The target is a DUF4440 domain-containing protein from a Gammaproteobacteria bacterium. Its binding site spans several strands, a helix and nearby loops, mixing nonpolar and charged side chains.

Target sequence: MHRSLLITLLGLLLSSAAVADWKITKDKILQVMDASDAAALERDAAAISIYLSDRFERRIEFPHKGLMAKVRLKKMEYLQMIDAGWAGIDEYSYQRDNIEIHIMPDGITGRSHSTVTENITVDGIRMTSRFREYATYAMENGRAVITEVGGHTLLGDTTPQ

Starting minibinder, 63 residues: MISREELRETVAKFLKKHPFGSYAEAAFAAFVLEQIDETDDDEWVDVGDEIFQEAVEFLLKRP

Modelled complex:
């Protein structure tokens, strides 16, 4: 048997196994989502950090002076912001529903859309925030991590005044 | 400069009429953008360290 054919076949087997080990699935995305949601319920930014890529970005779009301003936060900025925001909240609840998950054609990235509801009390004032969140996921070092989170209010959208 | 109570009330009105992301993120964005005179539509704002730390301190403060 020729050594070059055996080496080529072994290389293909190793490549196939490596691809299978690095494939993202809906179940892996759901596991990351469930774990990050559990951390959010405990207001635990350090626990969330475990599931974020080092290249993670949070994208915030906020209406300002008649324009849609765009603010971008890197991983450590995002973790500091949410930790500070949670510390300033007296009462907090967090719920996710209407989950949609899509695996990208490359088989190693995925995307979710879901509805997030927060009920918060700040300085004795109760508020509800309900928004449509998107997130992107990738396989890194054999596990699924969140690479981007953004959101916008498309749920029963309000008409601009 | 806008007061903490005034900014909180502004964000609460937005969340009530125009729900768009979490309270913390809305309050952070509103505080940051109040410190910046101009933004462009298609430009992502990189928040400077000083403004970022002020926004974090704003979120941490309690009445």
């Amino acid at each position: 048997m020729h050594r070059s054919l055996l080496i080529t076949l072994l290389g293909l087997l190793l490549s196939s196994a490596a691809v299978a080990d690095w494939k993202i699935t809906k179940d892996k995305i759901l596991q990351v989502m469930d774990a990050s949601d559990a951390a959010a319920l405990e207001r635990d930014a350090a626990a969330i950090s475990i599931y974020l890529s080092d290249r993670f970005e949070r994208r915030i779009e906020f209406p300002h002076k008649g324009l849609m301003a765009k603010v971008r936060l890197k991983k450590m900025e995002y973790l500091q912001m949410i930790d500070a925001g949670w510390a300033g909240i007296d009462e907090y609840s967090y719920q996710r529903d209407n989950i949609e998950i899509h695996i990208m054609p490359d088989g190693i990235t995925g995307r979710s859309h879901s509805t997030v509801t927060e009920n918060i009390t700040v300085d004795g004032i109760r508020m509800t925030s309900r928004f449509r969140e998107y997130a992107t996921y990738a396989m890194e070092n054999g596990r699924a991590v969140i690479t981007e989170v953004g959101g916008h209010t498309l749920l029963g959208d309000t008409t601009p005044q | 400069m806008i007061s903490r109570e005034e900014l909180r009330e502004t964000v609460a009105k937005f969340l009530k009429k125009h729900p768009f992301g979490s309270y913390a993120e809305a309050a952070f964005a509103a505080f940051v953008l109040e410190q910046i005179d101009e933004t462009d539509d298609d430009e992502w704002v990189d928040v400077g360290d000083e403004i970022f730390q002020e926004a974090v301190e704003f979120l941490l403060k309690r009445p």

All structures and changes in binding described here are computed, not measured. Substitutions are always in the binder, and each variant is built from and compared with the best design so far.

## Variant 1

Problem: Are Y to F at position 23 and E to K at position 25 predicted to strengthen binding? In helix 2, binder Y23 touches target I120, V122 and M127, while binder E25 touches target I60 and M81 and salt-bridges to R58.

Solution: No, predicted binding gets weaker, with no reliable pose. Lysine may repel target R58, though either substitution could be responsible.

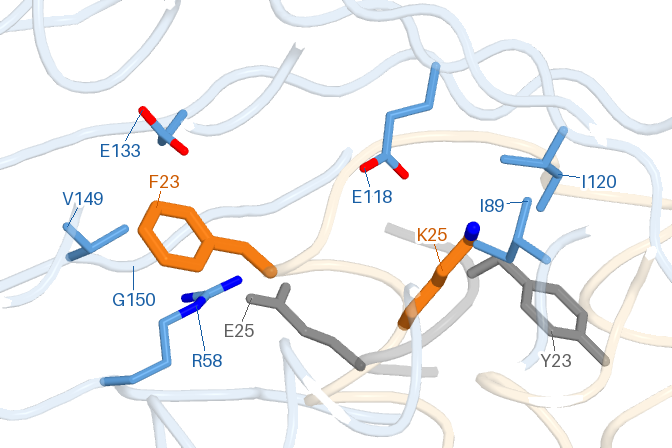
Y to F at position 23 and E to K at position 25, overlaid on the earlier pose (old side chains gray, new orange), with target R58, E118 and I120 in blue. Dashes in these pictures mark polar contacts in a single prediction; the text goes by what most predictions agree on, which may be fewer bonds.

## Variant 2

Problem: With A to M at position 12, does the binder retain less predicted affinity? This helix 1 alanine only grazes target M127.

Solution: Yes, it is predicted to retain less. Its placement is uncertain, but methionine may be too bulky here.

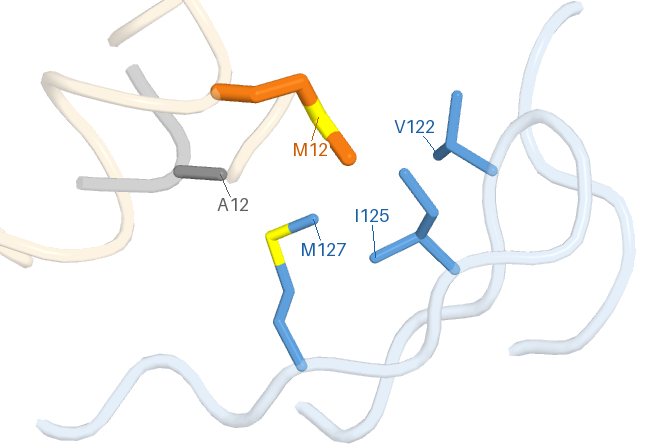
A to M at position 12, with target V122, I125 and M127.

## Variant 3

Problem: Is modelled complex formation favoured by F to R at position 14 and F to I at position 52? Binder F14 (helix 1) meets target F62; binder F52 (helix 3) meets target L73, E77 and Q80.

Solution: It is disfavoured, and no dependable structure emerges. Losing aromatic packing at either position is a plausible cause.

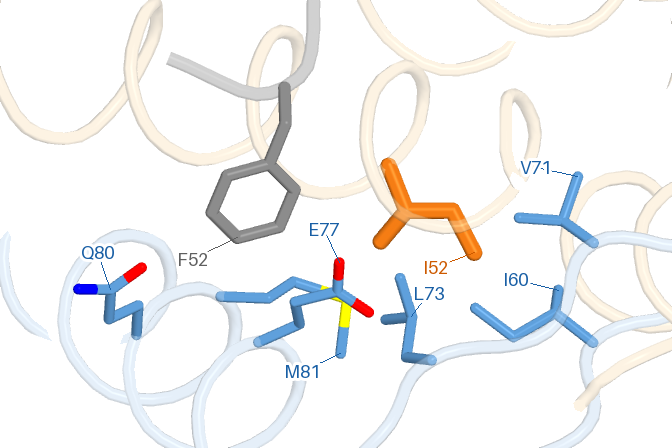
F to I at position 52, overlaid on the earlier pose, with target L73, E77 and Q80.

## Variant 4

Problem: Do E to Q at position 25 and L to Y at position 59 reduce predicted affinity? Binder E25 pairs with target R58; binder L59 (helix 3) rests on target A84 and G85.

Solution: Yes, predicted affinity falls, and the contacts are unresolved. Glutamine cannot form a salt bridge, and tyrosine may crowd the target helix.

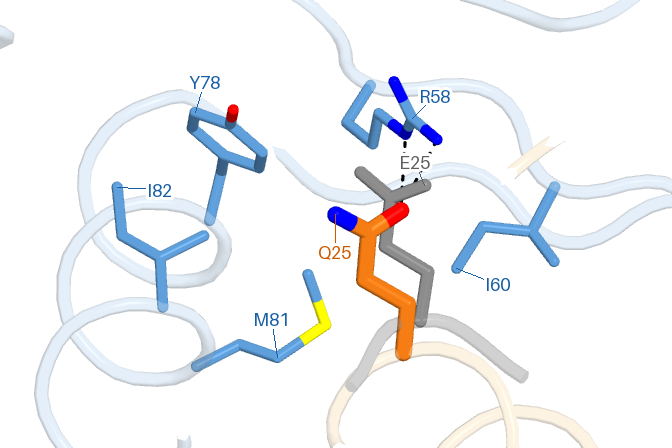
E to Q at position 25, with target R58, I60 and M81.

## Variant 5

Problem: Do V to F at position 45 and F to R at position 52 strengthen modelled binding? Binder V45, in a loop, shares a backbone hydrogen bond with target K70; binder F52 covers target L73.

Solution: No, modelled binding weakens, without a trustworthy pose. Arginine may suit that leucine poorly, or the added ring may disturb the loop.

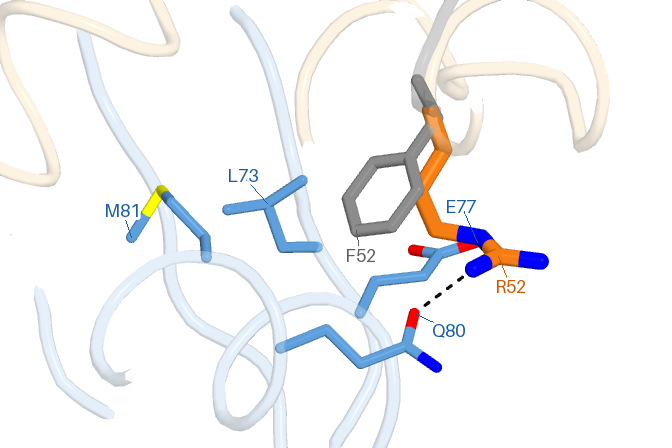
F to R at position 52, with target L73, E77 and Q80.

## Variant 6

Problem: With only Y to F at position 23, is the binder expected to retain less affinity? The tyrosine lies against target I120, V122 and M127.

Solution: Yes, less is expected. Only a hydroxyl is removed, so it seems to matter, but no clear structure shows why.

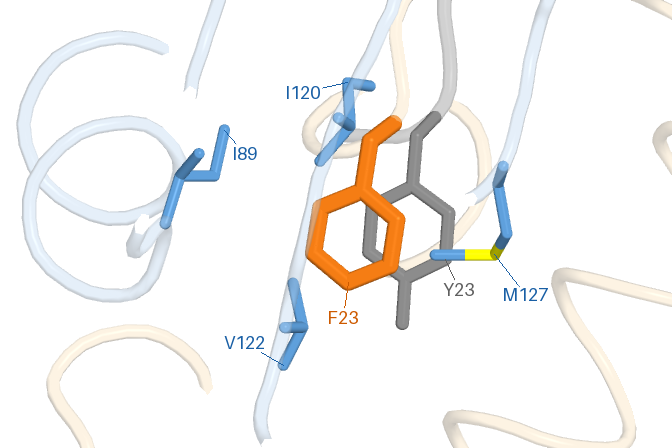
Y to F at position 23, with target I89, I120, V122 and M127.

## Variant 7

Problem: Is computed complex formation favoured by E to S at position 25 and F to N at position 52? The old residues contact target R58 and L73 respectively, among others.

Solution: It is disfavoured, leaving the binder's placement doubtful. Smaller, neutral polar residues probably sacrifice both charge pairing and packing.

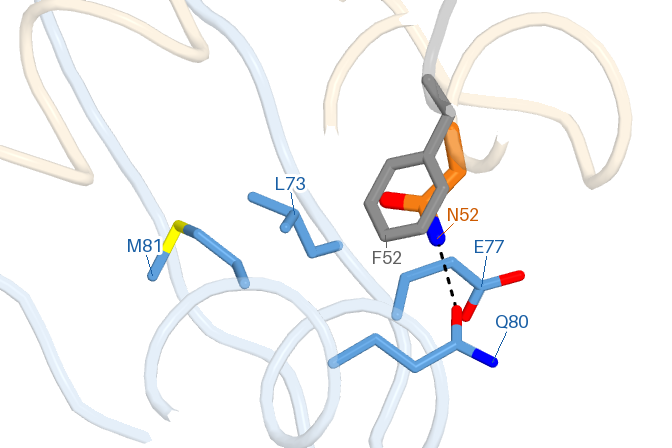
F to N at position 52, with target L73, E77 and Q80.

## Variant 8

Problem: Does F to M at position 28 reduce predicted affinity? This helix 2 ring sits against target L73 and M81.

Solution: Yes, predicted affinity drops. The new contacts are unknown, but flexible methionine may fill this patch less well than a rigid ring.

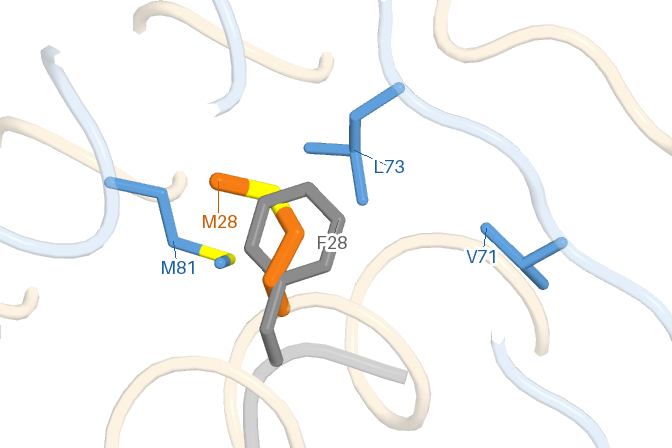
F to M at position 28, with target V71, L73 and M81.

## Variant 9

Problem: Do L to I at position 59 and P to Y at position 63 strengthen computed binding? Binder L59 touches target A84 and G85; the binder's terminal P63 touches target D123.

Solution: No, computed binding weakens, with no settled arrangement. Isoleucine branches nearer the backbone and may fit poorly, although tyrosine could also contribute.

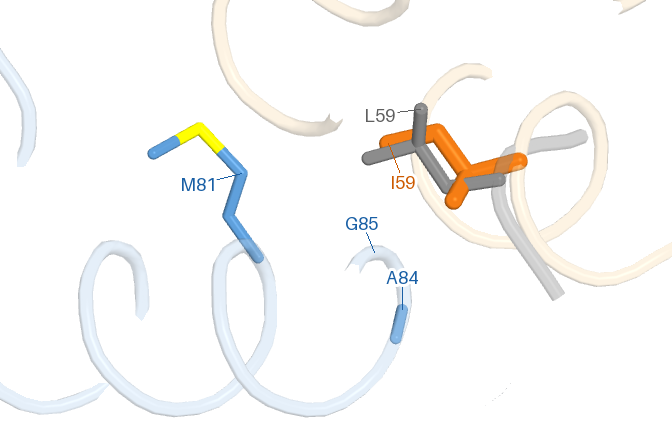
L to I at position 59, with target M81, A84 and G85.

## Variant 10

Problem: With A to G at position 12 and V to A at position 56, does less predicted affinity remain? Binder A12 brushes target M127; binder V56 (helix 3) just reaches target A84.

Solution: Yes, less is predicted, and the pose is unreliable. Trimming may remove marginal packing, and glycine can destabilize helices.

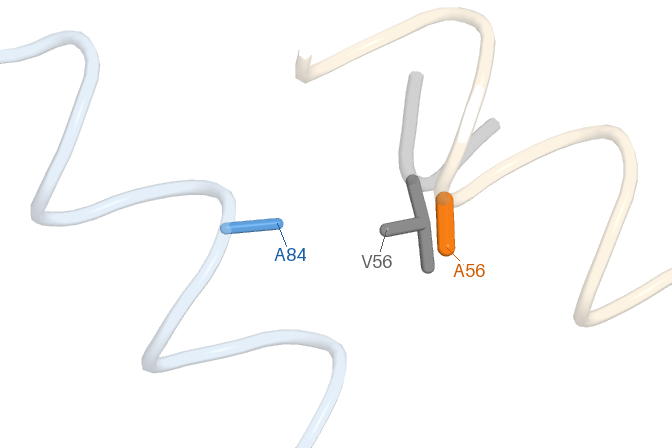
V to A at position 56, with target A84.

## Variant 11

Problem: Is modelled complex formation favoured by R to L at position 8 and V to L at position 56? Binder R8 (helix 1) salt-bridges to target D123; binder V56 skims target A84.

Solution: It is strongly favoured in the model, and both substitutions are kept. Binder L8 contacts target V122, D123 and I125, while binder L56 reaches target Q80, M81 and A84. Binder R4 takes over the salt bridge, and binder L15 and F20 gain contact with target S129 and I60 respectively. Broader packing with charge pairing preserved probably explains the pair's success.

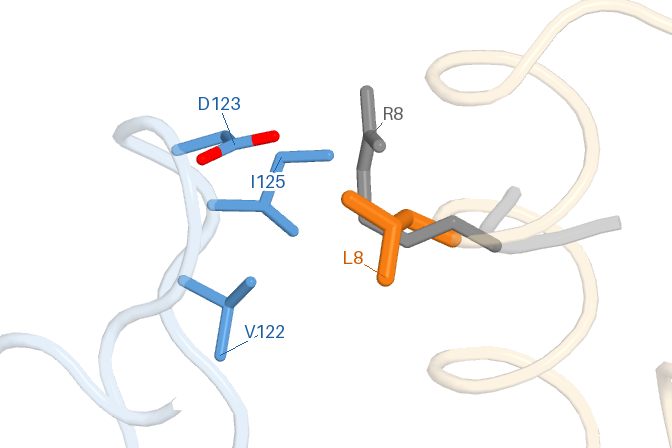
R to L at position 8, with target V122, D123 and I125.

## Variant 12

Problem: Do G to L at position 21 and L to I at position 33 reduce predicted affinity? Binder G21, in a loop, makes a backbone hydrogen bond to target S129; binder L33 (helix 2) touches target F62 and H64.

Solution: Yes, predicted affinity falls sharply. Both positions keep those partners, and binder L21 adds target I60. However, binder F20, L56 and K61 lose contact with target I60, A84 and G88 respectively, suggesting a disturbed fit that either substitution could cause.

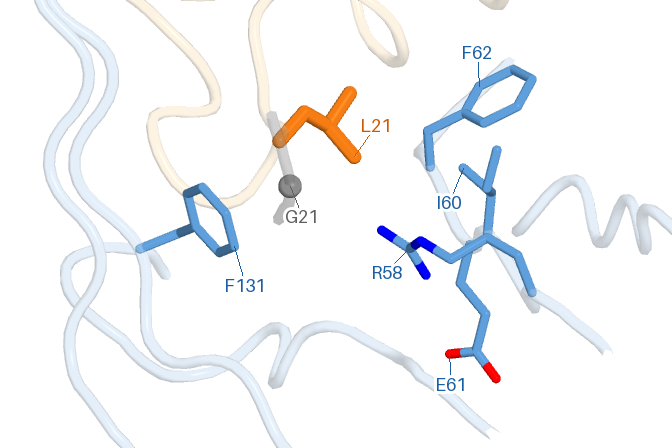
G to L at position 21, with target I60, F62 and F131.

## Variant 13

Problem: Does Y to F at position 23 strengthen predicted binding with binder L8 and L56 present? The tyrosine touches target I89, I120, V122 and M127, with a backbone hydrogen bond to E118.

Solution: No, predicted binding gets much weaker. Phenylalanine keeps all these contacts, so they do not explain the loss. Elsewhere, binder L8 and L56 lose target I125 and A84 respectively, perhaps reflecting a subtle shift.

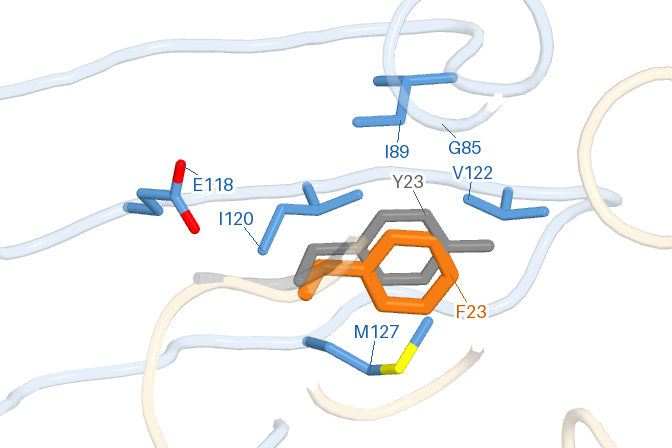
Y to F at position 23, with target I89, E118, I120 and M127.

## Variant 14

Problem: With F to L at position 52 and L to M at position 59, does the binder retain less computed affinity? Binder F52 meets target E77 and Q80; binder L59 meets target M81, A84 and G85.

Solution: Yes, computed affinity is lower. Binder L52 keeps only target E77, and binder M59 only target A84. Thinner coverage of the target helix is the likely cost.

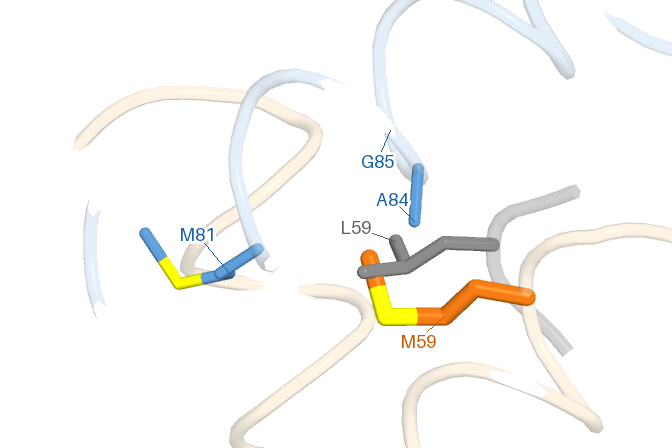
L to M at position 59, with target M81, A84 and G85.

## Variant 15

Problem: Is predicted complex formation favoured by F to S at position 20? This loop phenylalanine leans on target I60 and F62.

Solution: It is favoured, and serine is carried forward. Binder S20 touches target H152 instead, and binder L33 gains a backbone hydrogen bond to target H64. A small polar residue may let the loop settle more comfortably.

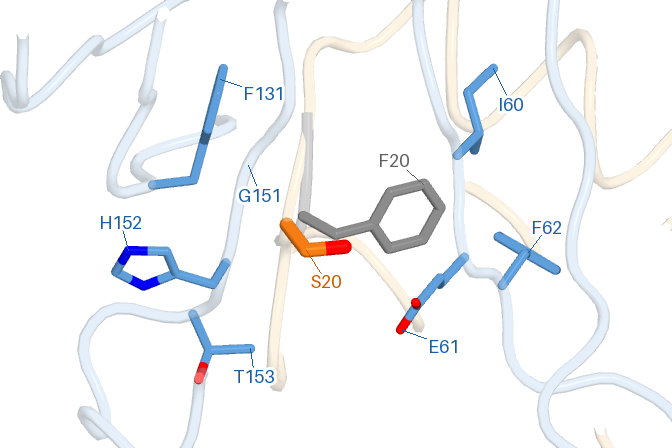
F to S at position 20, with target I60, F62 and H152.

## Variant 16

Problem: Do G to L at position 21 and P to K at position 63 reduce modelled affinity? Binder G21 has its backbone hydrogen bond to target S129; binder P63 has no lasting target contact.

Solution: No, modelled affinity rises, and both are kept. Binder L21 preserves the bond and adds target I60, while binder K63 finds no steady partner. Serine at position 20 may leave room for leucine that variant 12 lacks, but the accompanying substitution also differs, so the cause is not isolated.

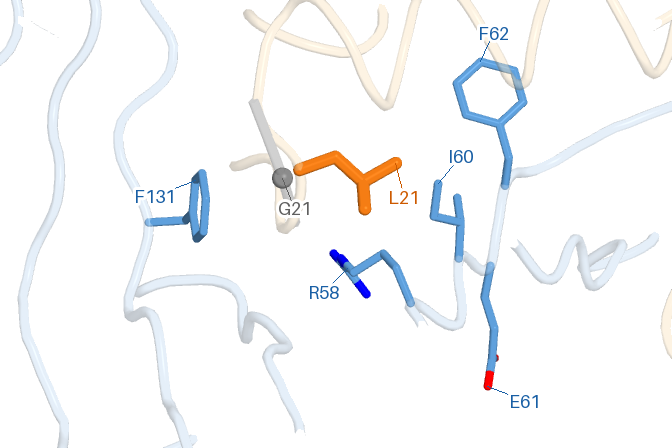
G to L at position 21, with target I60, F62 and F131.

## What the target wants

Variant 16 is the best design, predicted to bind far better than the start. It carries the new residues L8, S20, L21, L56 and K63.

Final sequence: MISREELLETVAKFLKKHPSLSYAEAAFAAFVLEQIDETDDDEWVDVGDEIFQEALEFLLKRK

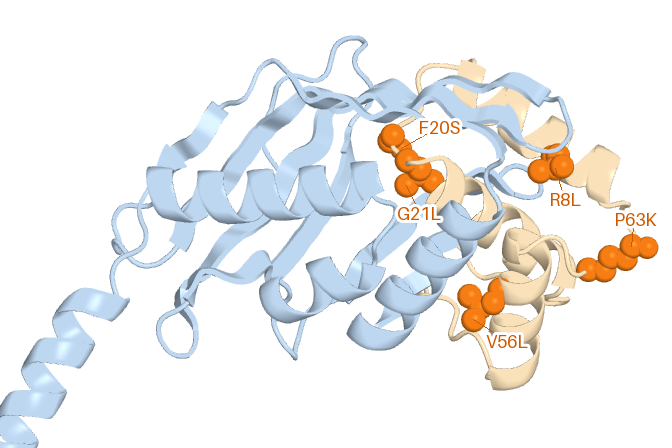
The final complex, with the target pale blue, the binder pale orange and the substituted side chains as orange spheres.

The predictions favour broad nonpolar packing. Leucines at binder positions 8 and 56, introduced together, cover the target's V122 to I125 stretch and its helix. Binder F28, F52 and L59 lie against target L73 and that helix, while position 23 prefers tyrosine to phenylalanine beside target I120 and M127. In the binder's first loop, small S20 is favoured, and neighbouring L21 reaches target I60. The best design also keeps acidic E25 opposite target R58, and a backbone bond from binder V45 to target K70.

The predictions argue against removing the hydroxyl at position 23, or placing methionine at 12 or 28. Replacing binder E25, F52 or L59 also appears risky, although that evidence comes only from paired substitutions.